Interviewer: The target's only tryptophan is the landmark of this site. The target is a PilZ domain-containing protein from Alphaproteobacteria, and many PilZ domains bind the bacterial messenger cyclic di-GMP. The binder is an 80-residue helical minibinder. Here are the two starting sequences.

Target: MRPCVNFGSNLAYSEIRREGREDVYYRARAFGPDAKQLNFIIVNISPHGLMARCDDAFETGARIRVVLPHAGTVVADVRWALGGRIGCQFERAIDLASYYELISTMVKAK
Starting binder: SPDFIDDMMDWFDLEEMIEILAEHLKKKGLNFKLTEEMKKNKGKGIKAMKKLVKKSGDKQAEQFVQAIMKMARAQGIDVQ

The two are predicted to dock like this:
Amino acid sequence: MRPCVNFGSNLAYSEIRREGREDVYYRARAFGPDAKQLNFIIVNISPHGLMARCDDAFETGARIRVVLPHAGTVVADVRWALGGRIGCQFERAIDLASYYELISTMVKAK
Amino acid sequence: SPDFIDDMMDWFDLEEMIEILAEHLKKKGLNFKLTEEMKKNKGKGIKAMKKLVKKSGDKQAEQFVQAIMKMARAQGIDVQ
């Protein structure tokens, strides 16, 4: 878990939003808006979103589909794509039971 | 969009954001590289990256610089 103490006035909100975040290294099957398969390596994940290494370009608001262990295929909205990384927010948070099983699978691959 | 900066602050600390932007500038052929001076004086590094990004016209890079500057100001780092 990463501390958020250096965010000033947004400290409490940042810690709430980052709750449950895990650093991972997990190659996932993912598909862009045109159903093209992406090169997609998840490096950080929470019940609400993920960051992945992905070289494809997306506009903010683009929707991608990501196949996650135990949670199935989820829809994620692209929030940003820069420097070979992509940050996404899930349309629906992953339920916690599925999330803990997902983390068990992803963390061992680190 | 109005959520972009808050989203960046949720996903990254300042050092991670600086490294991501530096990698982006390198891929664009600007030959930008983080230096020991930038580690010592992040304000100077952020100002240099802002200048390069402005010249590039890259919209997402410009938004990323704004997030970096907001986060740096929250940490008391002198940026414009």

What surrounds that tryptophan?

Designer: It is Trp80 of the target, and in the starting model the binder's Phe4, Met8 and Phe12 all pack against it. Arginines lie around it: the binder's Asp7 pairs with the target's Arg79, Asp10 with Arg17, and Glu23 with Arg53 and Arg85. The binder's Lys27 pairs with the target's Asp55. Every structure and every verdict here comes from calculation, not from an experiment.

Interviewer: The first candidate is D6M + A74L, on helices 1 and 5. How does it compare with the starting design?

Designer: The calculation is indifferent, so the starting design stays the current lead. Neither Asp6 nor Ala74 has a steady contact with the target, and the positions of Met6 and Leu74 aren't predicted with confidence. Adding greasy side chains probably gains little where they have no clear partner.

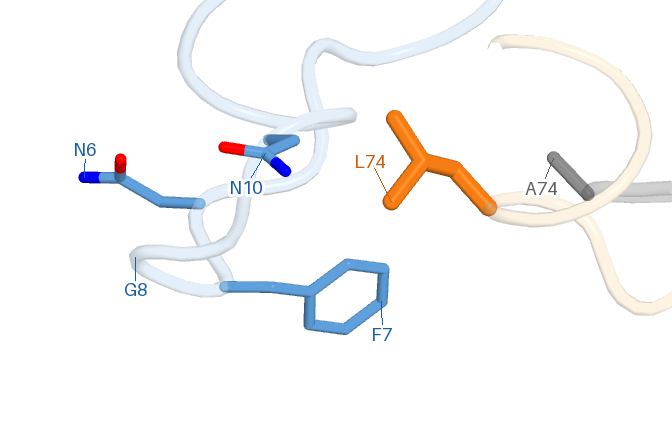
Close-up of A74L, with the old side chain in gray, the new one in orange and the target's Asn6, Phe7, Gly8 and Asn10 in blue. Throughout, dashed lines are the polar contacts of just the one model drawn; the description keeps to bonds found in a majority of the models.

Interviewer: Next is A61G, also on helix 5.

Designer: Its predicted effect is neutral, and the lead is unchanged. Ala61 only grazes the target's Leu82, and Gly61 can't be placed confidently. Removing one small methyl group probably gives up very little contact.

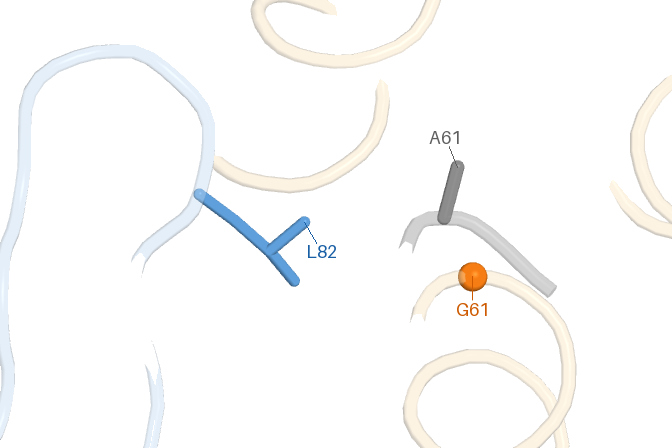
Close-up of A61G beside the target's Leu82.

Interviewer: Then F12M + K50R. Residue 12 is in the loop after helix 1, and residue 50 is on helix 4.

Designer: This candidate is predicted to bind better than the starting design and becomes the current lead. Met12 keeps Phe12's packing on the target's Met51 and Trp80, while residue 50 has no steady contact before or after. Elsewhere, the binder's Trp11 packs on Arg21 and its backbone bonds to Asn44, and Phe64 reaches Trp80. Asp10 loses its backbone bond to Arg18. Methionine's flexible, nonpolar chain plausibly suits this greasy patch, but the two substitutions can't be separated.

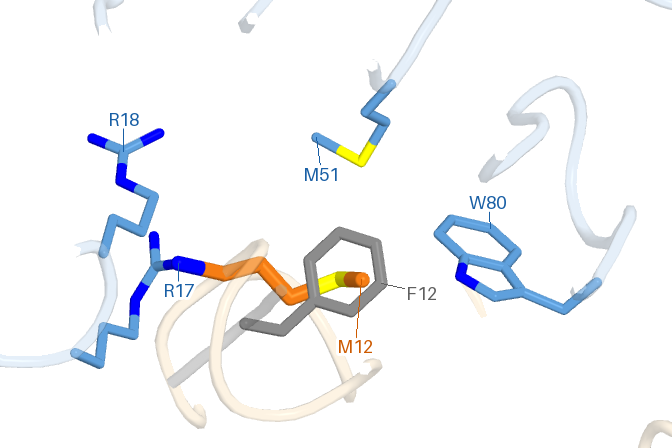
Close-up of F12M with the target's Arg17, Arg18, Met51 and Trp80.

Interviewer: D13E + E23A lengthens one acid in the loop and removes another from helix 2.

Designer: By the score it is neither superior nor inferior, so it isn't carried forward. Residue 13 has no steady contact in either form. Glu23 lies against the target's Gly83 in this lead, and Ala23 touches nothing steadily. The pose also shifts, and Trp11 loses its backbone bond to Asn44. Perhaps little is lost because Glu23 has no charged partner in this lead.

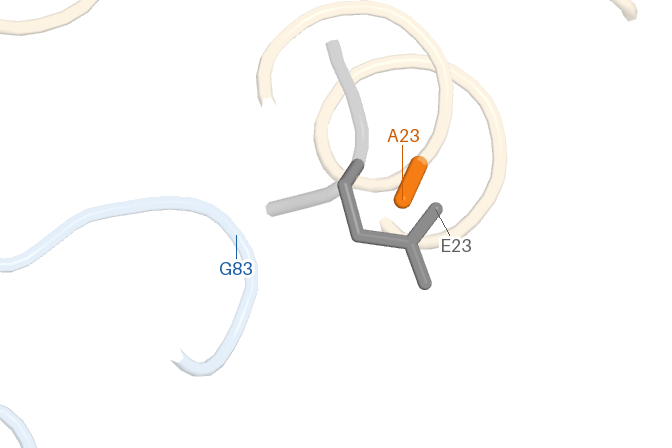
Close-up of E23A beside the target's Gly83.

Interviewer: M71E puts a charge on helix 5.

Designer: The calculation sees no real difference, and the lead stands. Neither Met71 nor Glu71 makes a steady contact with the target, which probably explains why so large a change in polarity hardly registers.

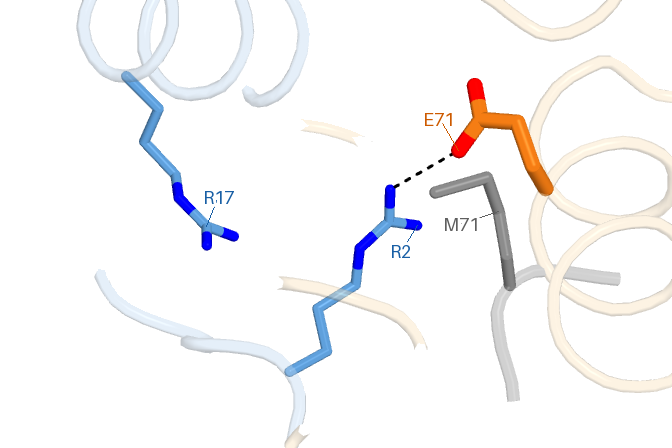
Close-up of M71E with the target's Arg2 and Arg17.

Interviewer: D10N, on helix 1, removes a negative charge facing arginines.

Designer: Even so, the computed effect is flat, and Asp10 stays. In this lead Asp10 only brushes the target's Arg17, Arg18 and Arg21. With Asn10, the residue's backbone bonds to Arg21. The charge probably matters little here because it isn't in a firm salt bridge.

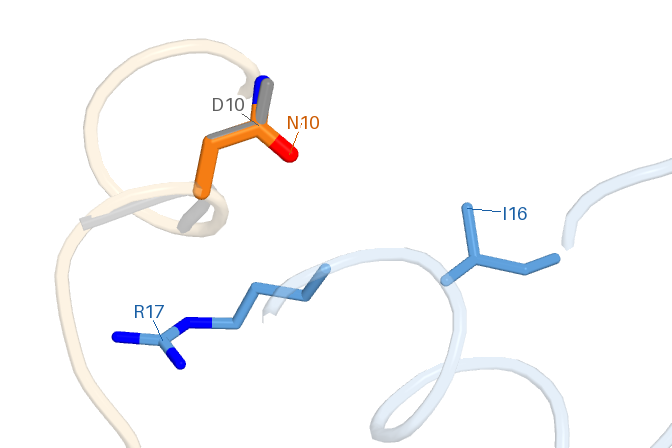
Close-up of D10N with the target's Ile16 and Arg17, the old binder laid onto the new pose.

Interviewer: What about D3E + E16Q, near the start of the chain and on helix 2?

Designer: It is level with the current lead by the score and is set aside. Residue 3 has no steady contact as Asp or Glu. Glu16 just reaches the target's Arg18, and Gln16 has no steady contact. So slight a touch is probably worth little.

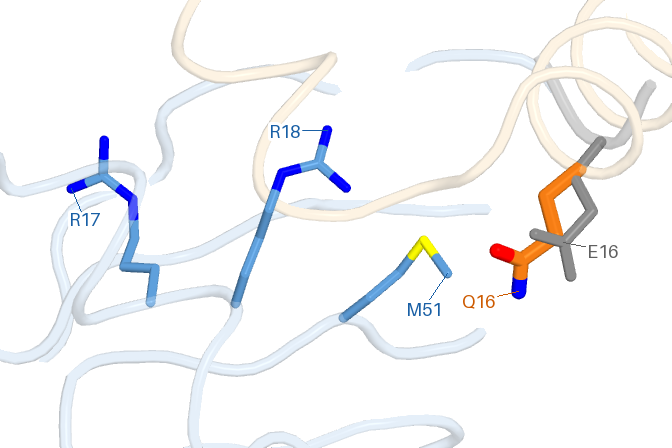
Close-up of E16Q with the target's Arg17, Arg18 and Met51.

Interviewer: M9A + W11Y changes two residues on helix 1.

Designer: The calculation favors neither version, so the lead keeps Met9 and Trp11. Met9 has no steady contact, and Ala9 only grazes the target's Arg18. Trp11 packs on Arg21. Tyr11 packs instead on Gly49, Leu50, Met51, Gly87 and Cys88, and its side chain bonds to the backbone of Cys88 and Gln89. The backbone bond to Asn44 remains. Those added contacts don't explain a tie.

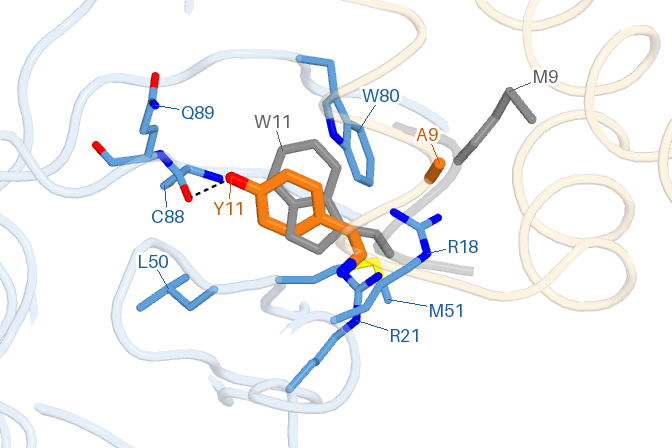
Close-up of W11Y and M9A with the target's Arg18, Arg21, Leu50, Met51, Trp80, Cys88 and Gln89.

Interviewer: I20A + K47R trims a side chain on helix 2 and swaps one positive residue for another on helix 4.

Designer: It is computed to be favorable and becomes the current lead. Ile20 packs on the target's Leu82 and Arg85, while Ala20 keeps only Arg85. Residue 47 has no steady contact either way. Elsewhere, Glu23 gains a salt bridge with Arg53, and Phe64 loses Trp80. The smaller alanine may leave Glu23 more room, though the pair can't be split.

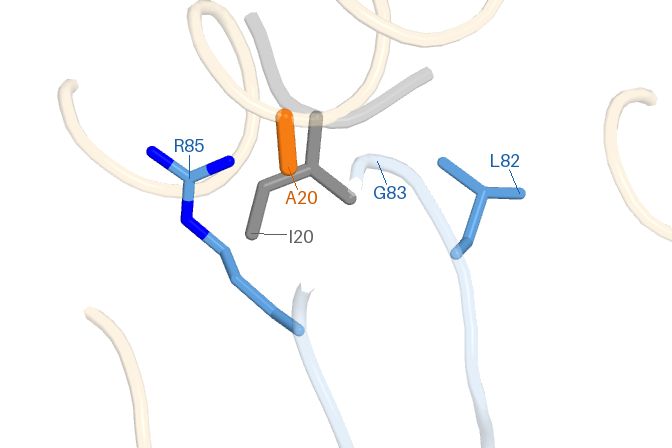
Close-up of I20A with the target's Leu82, Gly83 and Arg85.

Interviewer: D13E + A61P returns to two earlier positions.

Designer: The predicted effect is nil, and neither substitution is kept. Asp13 barely meets the target's Arg18, whereas Glu13 forms a salt bridge with it. Ala61 grazes Leu82, and Pro61 packs on it. Proline generally suits a helix poorly, which may offset those contacts.

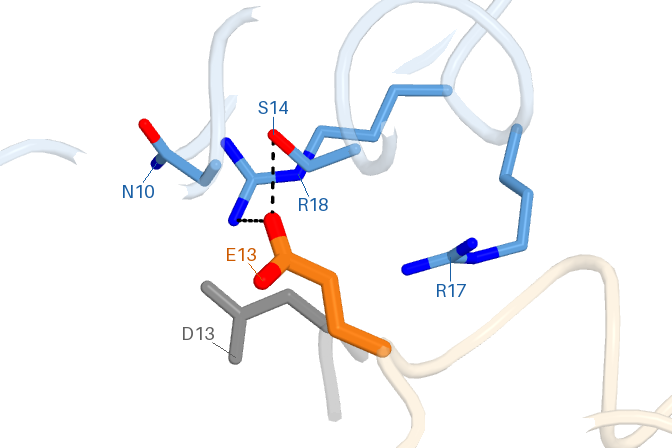
Close-up of D13E with the target's Asn10, Ser14, Arg17 and Arg18.

Interviewer: Now W11Y on its own, against the lead carrying Ala20 and Arg47.

Designer: It is superior by the score and becomes the current lead. Trp11 already packs on the target's Leu50, Met51, Trp80, Gly87 and Cys88. Tyr11 keeps all of those, adds Arg21, and bonds through its side chain to the backbone of Cys88. Its own backbone holds Asn44 and adds Arg18. One drawback is that the binder's Glu16 now sits near the target's Asp23, a like charge. Tyrosine probably suits the spot because it is both aromatic and polar. The earlier tie came with M9A and in a different lead, so either could account for the difference.

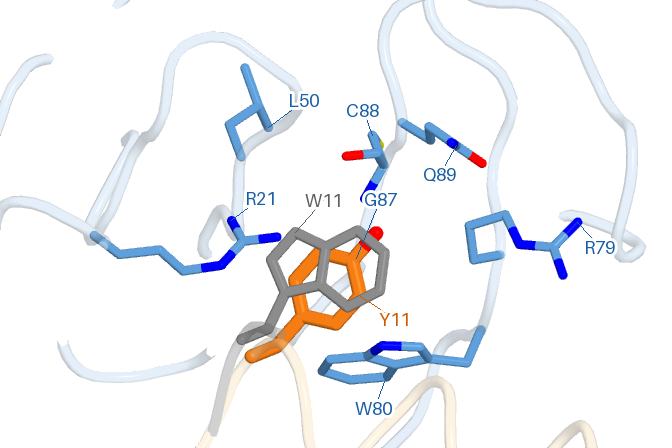
Close-up of W11Y with the target's Arg21, Leu50, Arg79, Trp80, Gly87, Cys88 and Gln89.

Interviewer: D10N is tried again, in this newer lead.

Designer: Again the calculation finds nothing to choose between them, and Asp10 remains. This time Asp10 has a salt bridge with the target's Arg17, which Asn10 replaces with a hydrogen bond. The backbone bond to Arg21 is present in both. Asparagine's polarity apparently makes up for the lost charge.

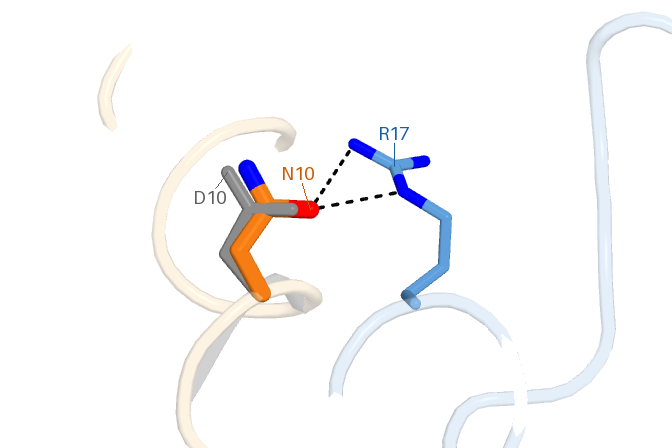
Close-up of D10N with the target's Arg17.

Interviewer: And D10N + A61K, against that same lead?

Designer: The predicted effect is positive, and both substitutions enter the current lead. Asn10 behaves as it does alone, while Lys61 packs on the target's Leu82, where Ala61 has no steady contact. Met9 now packs on Tyr13. Asp13 packs on Glu15, despite the like charges. Gln60 loses its bond to the backbone of Ala81 and its packing on Leu82. Since D10N alone is neutral in this lead, the gain points to Lys61, whose long chain may cover Leu82, or to the two together.

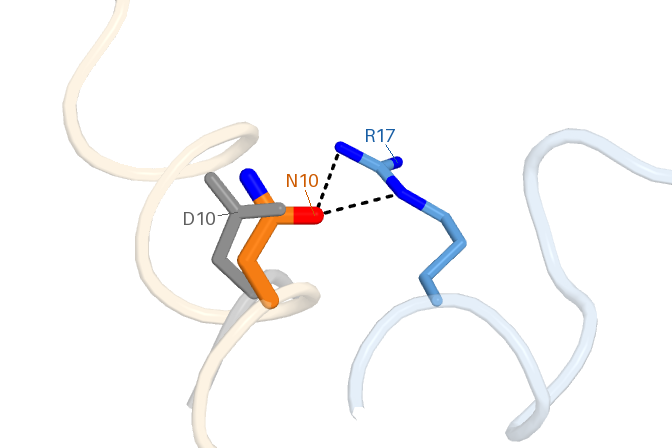
Close-up of D10N, from the candidate D10N + A61K, with the target's Arg17.

Interviewer: D6E + M9A lengthens an acid and shortens a nonpolar side chain, both on helix 1.

Designer: It is predicted to bind worse, so the lead keeps Asp6 and Met9. In this lead Asp6 has a salt bridge and a backbone bond to the target's Arg17, and Glu6 has no steady contact. Met9 packs on Tyr13, but Ala9 only grazes Arg18. Asp13 loses Glu15, as does Gln75, which had a hydrogen bond to it. Glutamate's extra length may not fit, but this candidate can't divide the blame.

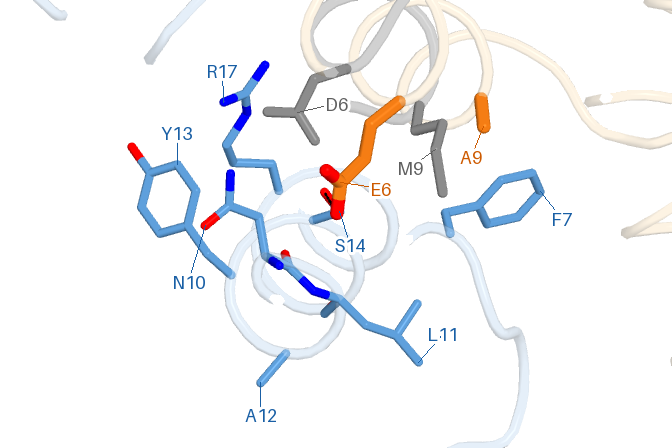
Close-up of D6E and M9A with the target's Phe7, Asn10, Leu11, Ala12, Tyr13, Ser14 and Arg17.

Interviewer: D7E + M9A makes the same kind of change one residue along.

Designer: It is disfavored by the calculation and dropped. Glu7 keeps both the packing and the salt bridge that Asp7 has with the target's Arg79. Ala9 gives up Tyr13 for faint touches on Ser14, Arg17 and Arg18. Asp6 loses its salt bridge with Arg17, and Lys70 and Met71 come away from Tyr13. Less nonpolar surface at residue 9 may contribute, but D7E isn't cleared.

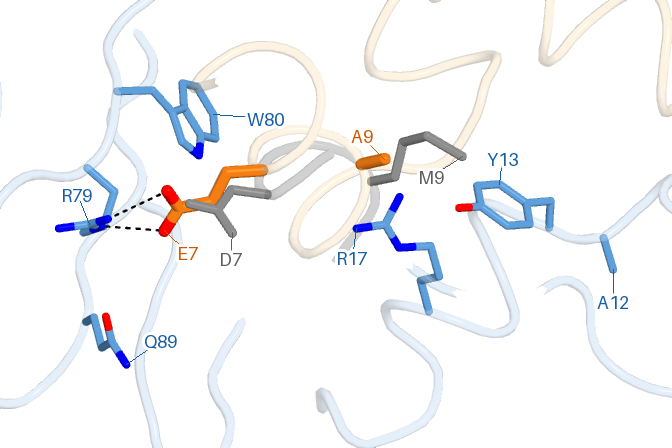
Close-up of M9A and D7E with the target's Ala12, Tyr13, Arg17, Arg79, Trp80 and Gln89.

Interviewer: D6E alone, then, with Met9 left in place?

Designer: It is inferior by the score, and by a large margin, so Asp6 stays. Glu6 again loses both links to the target's Arg17. Asn10 loses its hydrogen bond to Arg17 too, and Asp13 comes away from Glu15. The charge is unchanged, so the extra length is the likely problem. The contacts don't explain why the loss is larger here than alongside M9A.

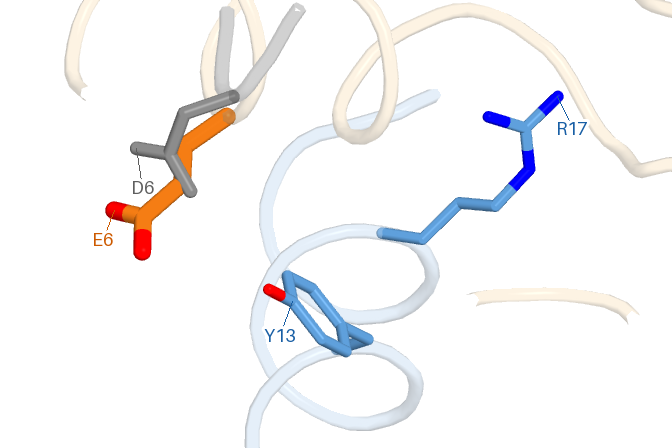
Close-up of D6E with the target's Tyr13 and Arg17.

Interviewer: With every candidate judged, which design is the overall best?

Designer: It is the lead set by D10N + A61K, which also carries W11Y, F12M, I20A, K47R and K50R. It is computed to be far better than the starting design, with a confidently predicted interface.

Best design: SPDFIDDMMNYMDLEEMIEALAEHLKKKGLNFKLTEEMKKNKGKGIRAMRKLVKKSGDKQKEQFVQAIMKMARAQGIDVQ

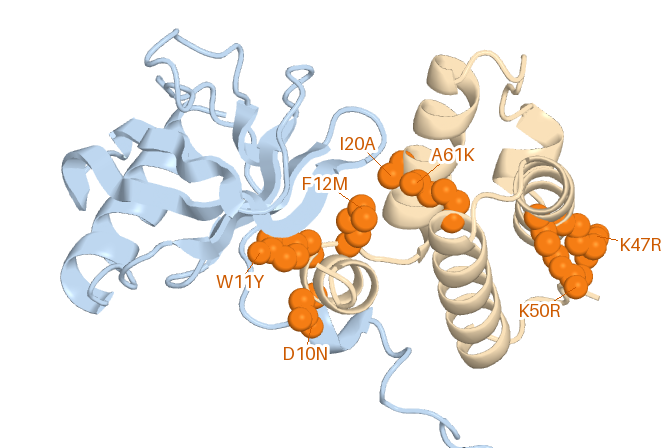
The whole final complex, with the target pale blue, the binder pale orange and the side chains that differ from the start shown as orange spheres.

Interviewer: So what does this target want from a binder?

Designer: The predictions favor a nonpolar helix 1 against Trp80, edged with short acids for the arginines. Phe4, Met8 and Met12 cover Trp80. Phe4 and Met8 are never varied, and Met12 replaces Phe12 only alongside K50R. Residue 11 favors tyrosine, which packs broadly and bonds to the backbone of Cys88, though its benefit appears in only one of two leads.

Residue 6 has the clearest warning: once Asp6 pairs with Arg17, avoid lengthening it to glutamate. D6M is harmless, alongside A74L, only in a lead where Asp6 has no steady contact. Asp7 serves Arg79, and its longer version is tested only with M9A. Residue 10 accepts Asp or Asn. Met9 is worth keeping against Tyr13, but with less certainty, because M9A is never tried alone.

Around Leu82 and Arg85, a small Ala20 looks better than isoleucine, with K47R sharing the credit. At residue 61, glycine and proline bring no gain, while a long lysine looks useful alongside D10N. Glu23 pairs with Arg53 and Arg85, and Lys27 with Asp55. Those charges make sense, but Lys27 is untested, and losing Glu23 costs nothing in a lead where it has no salt bridge. The broader lesson is to judge a substitution by what its residue touches in the current lead, because the same position can matter little in one pose and a great deal in another.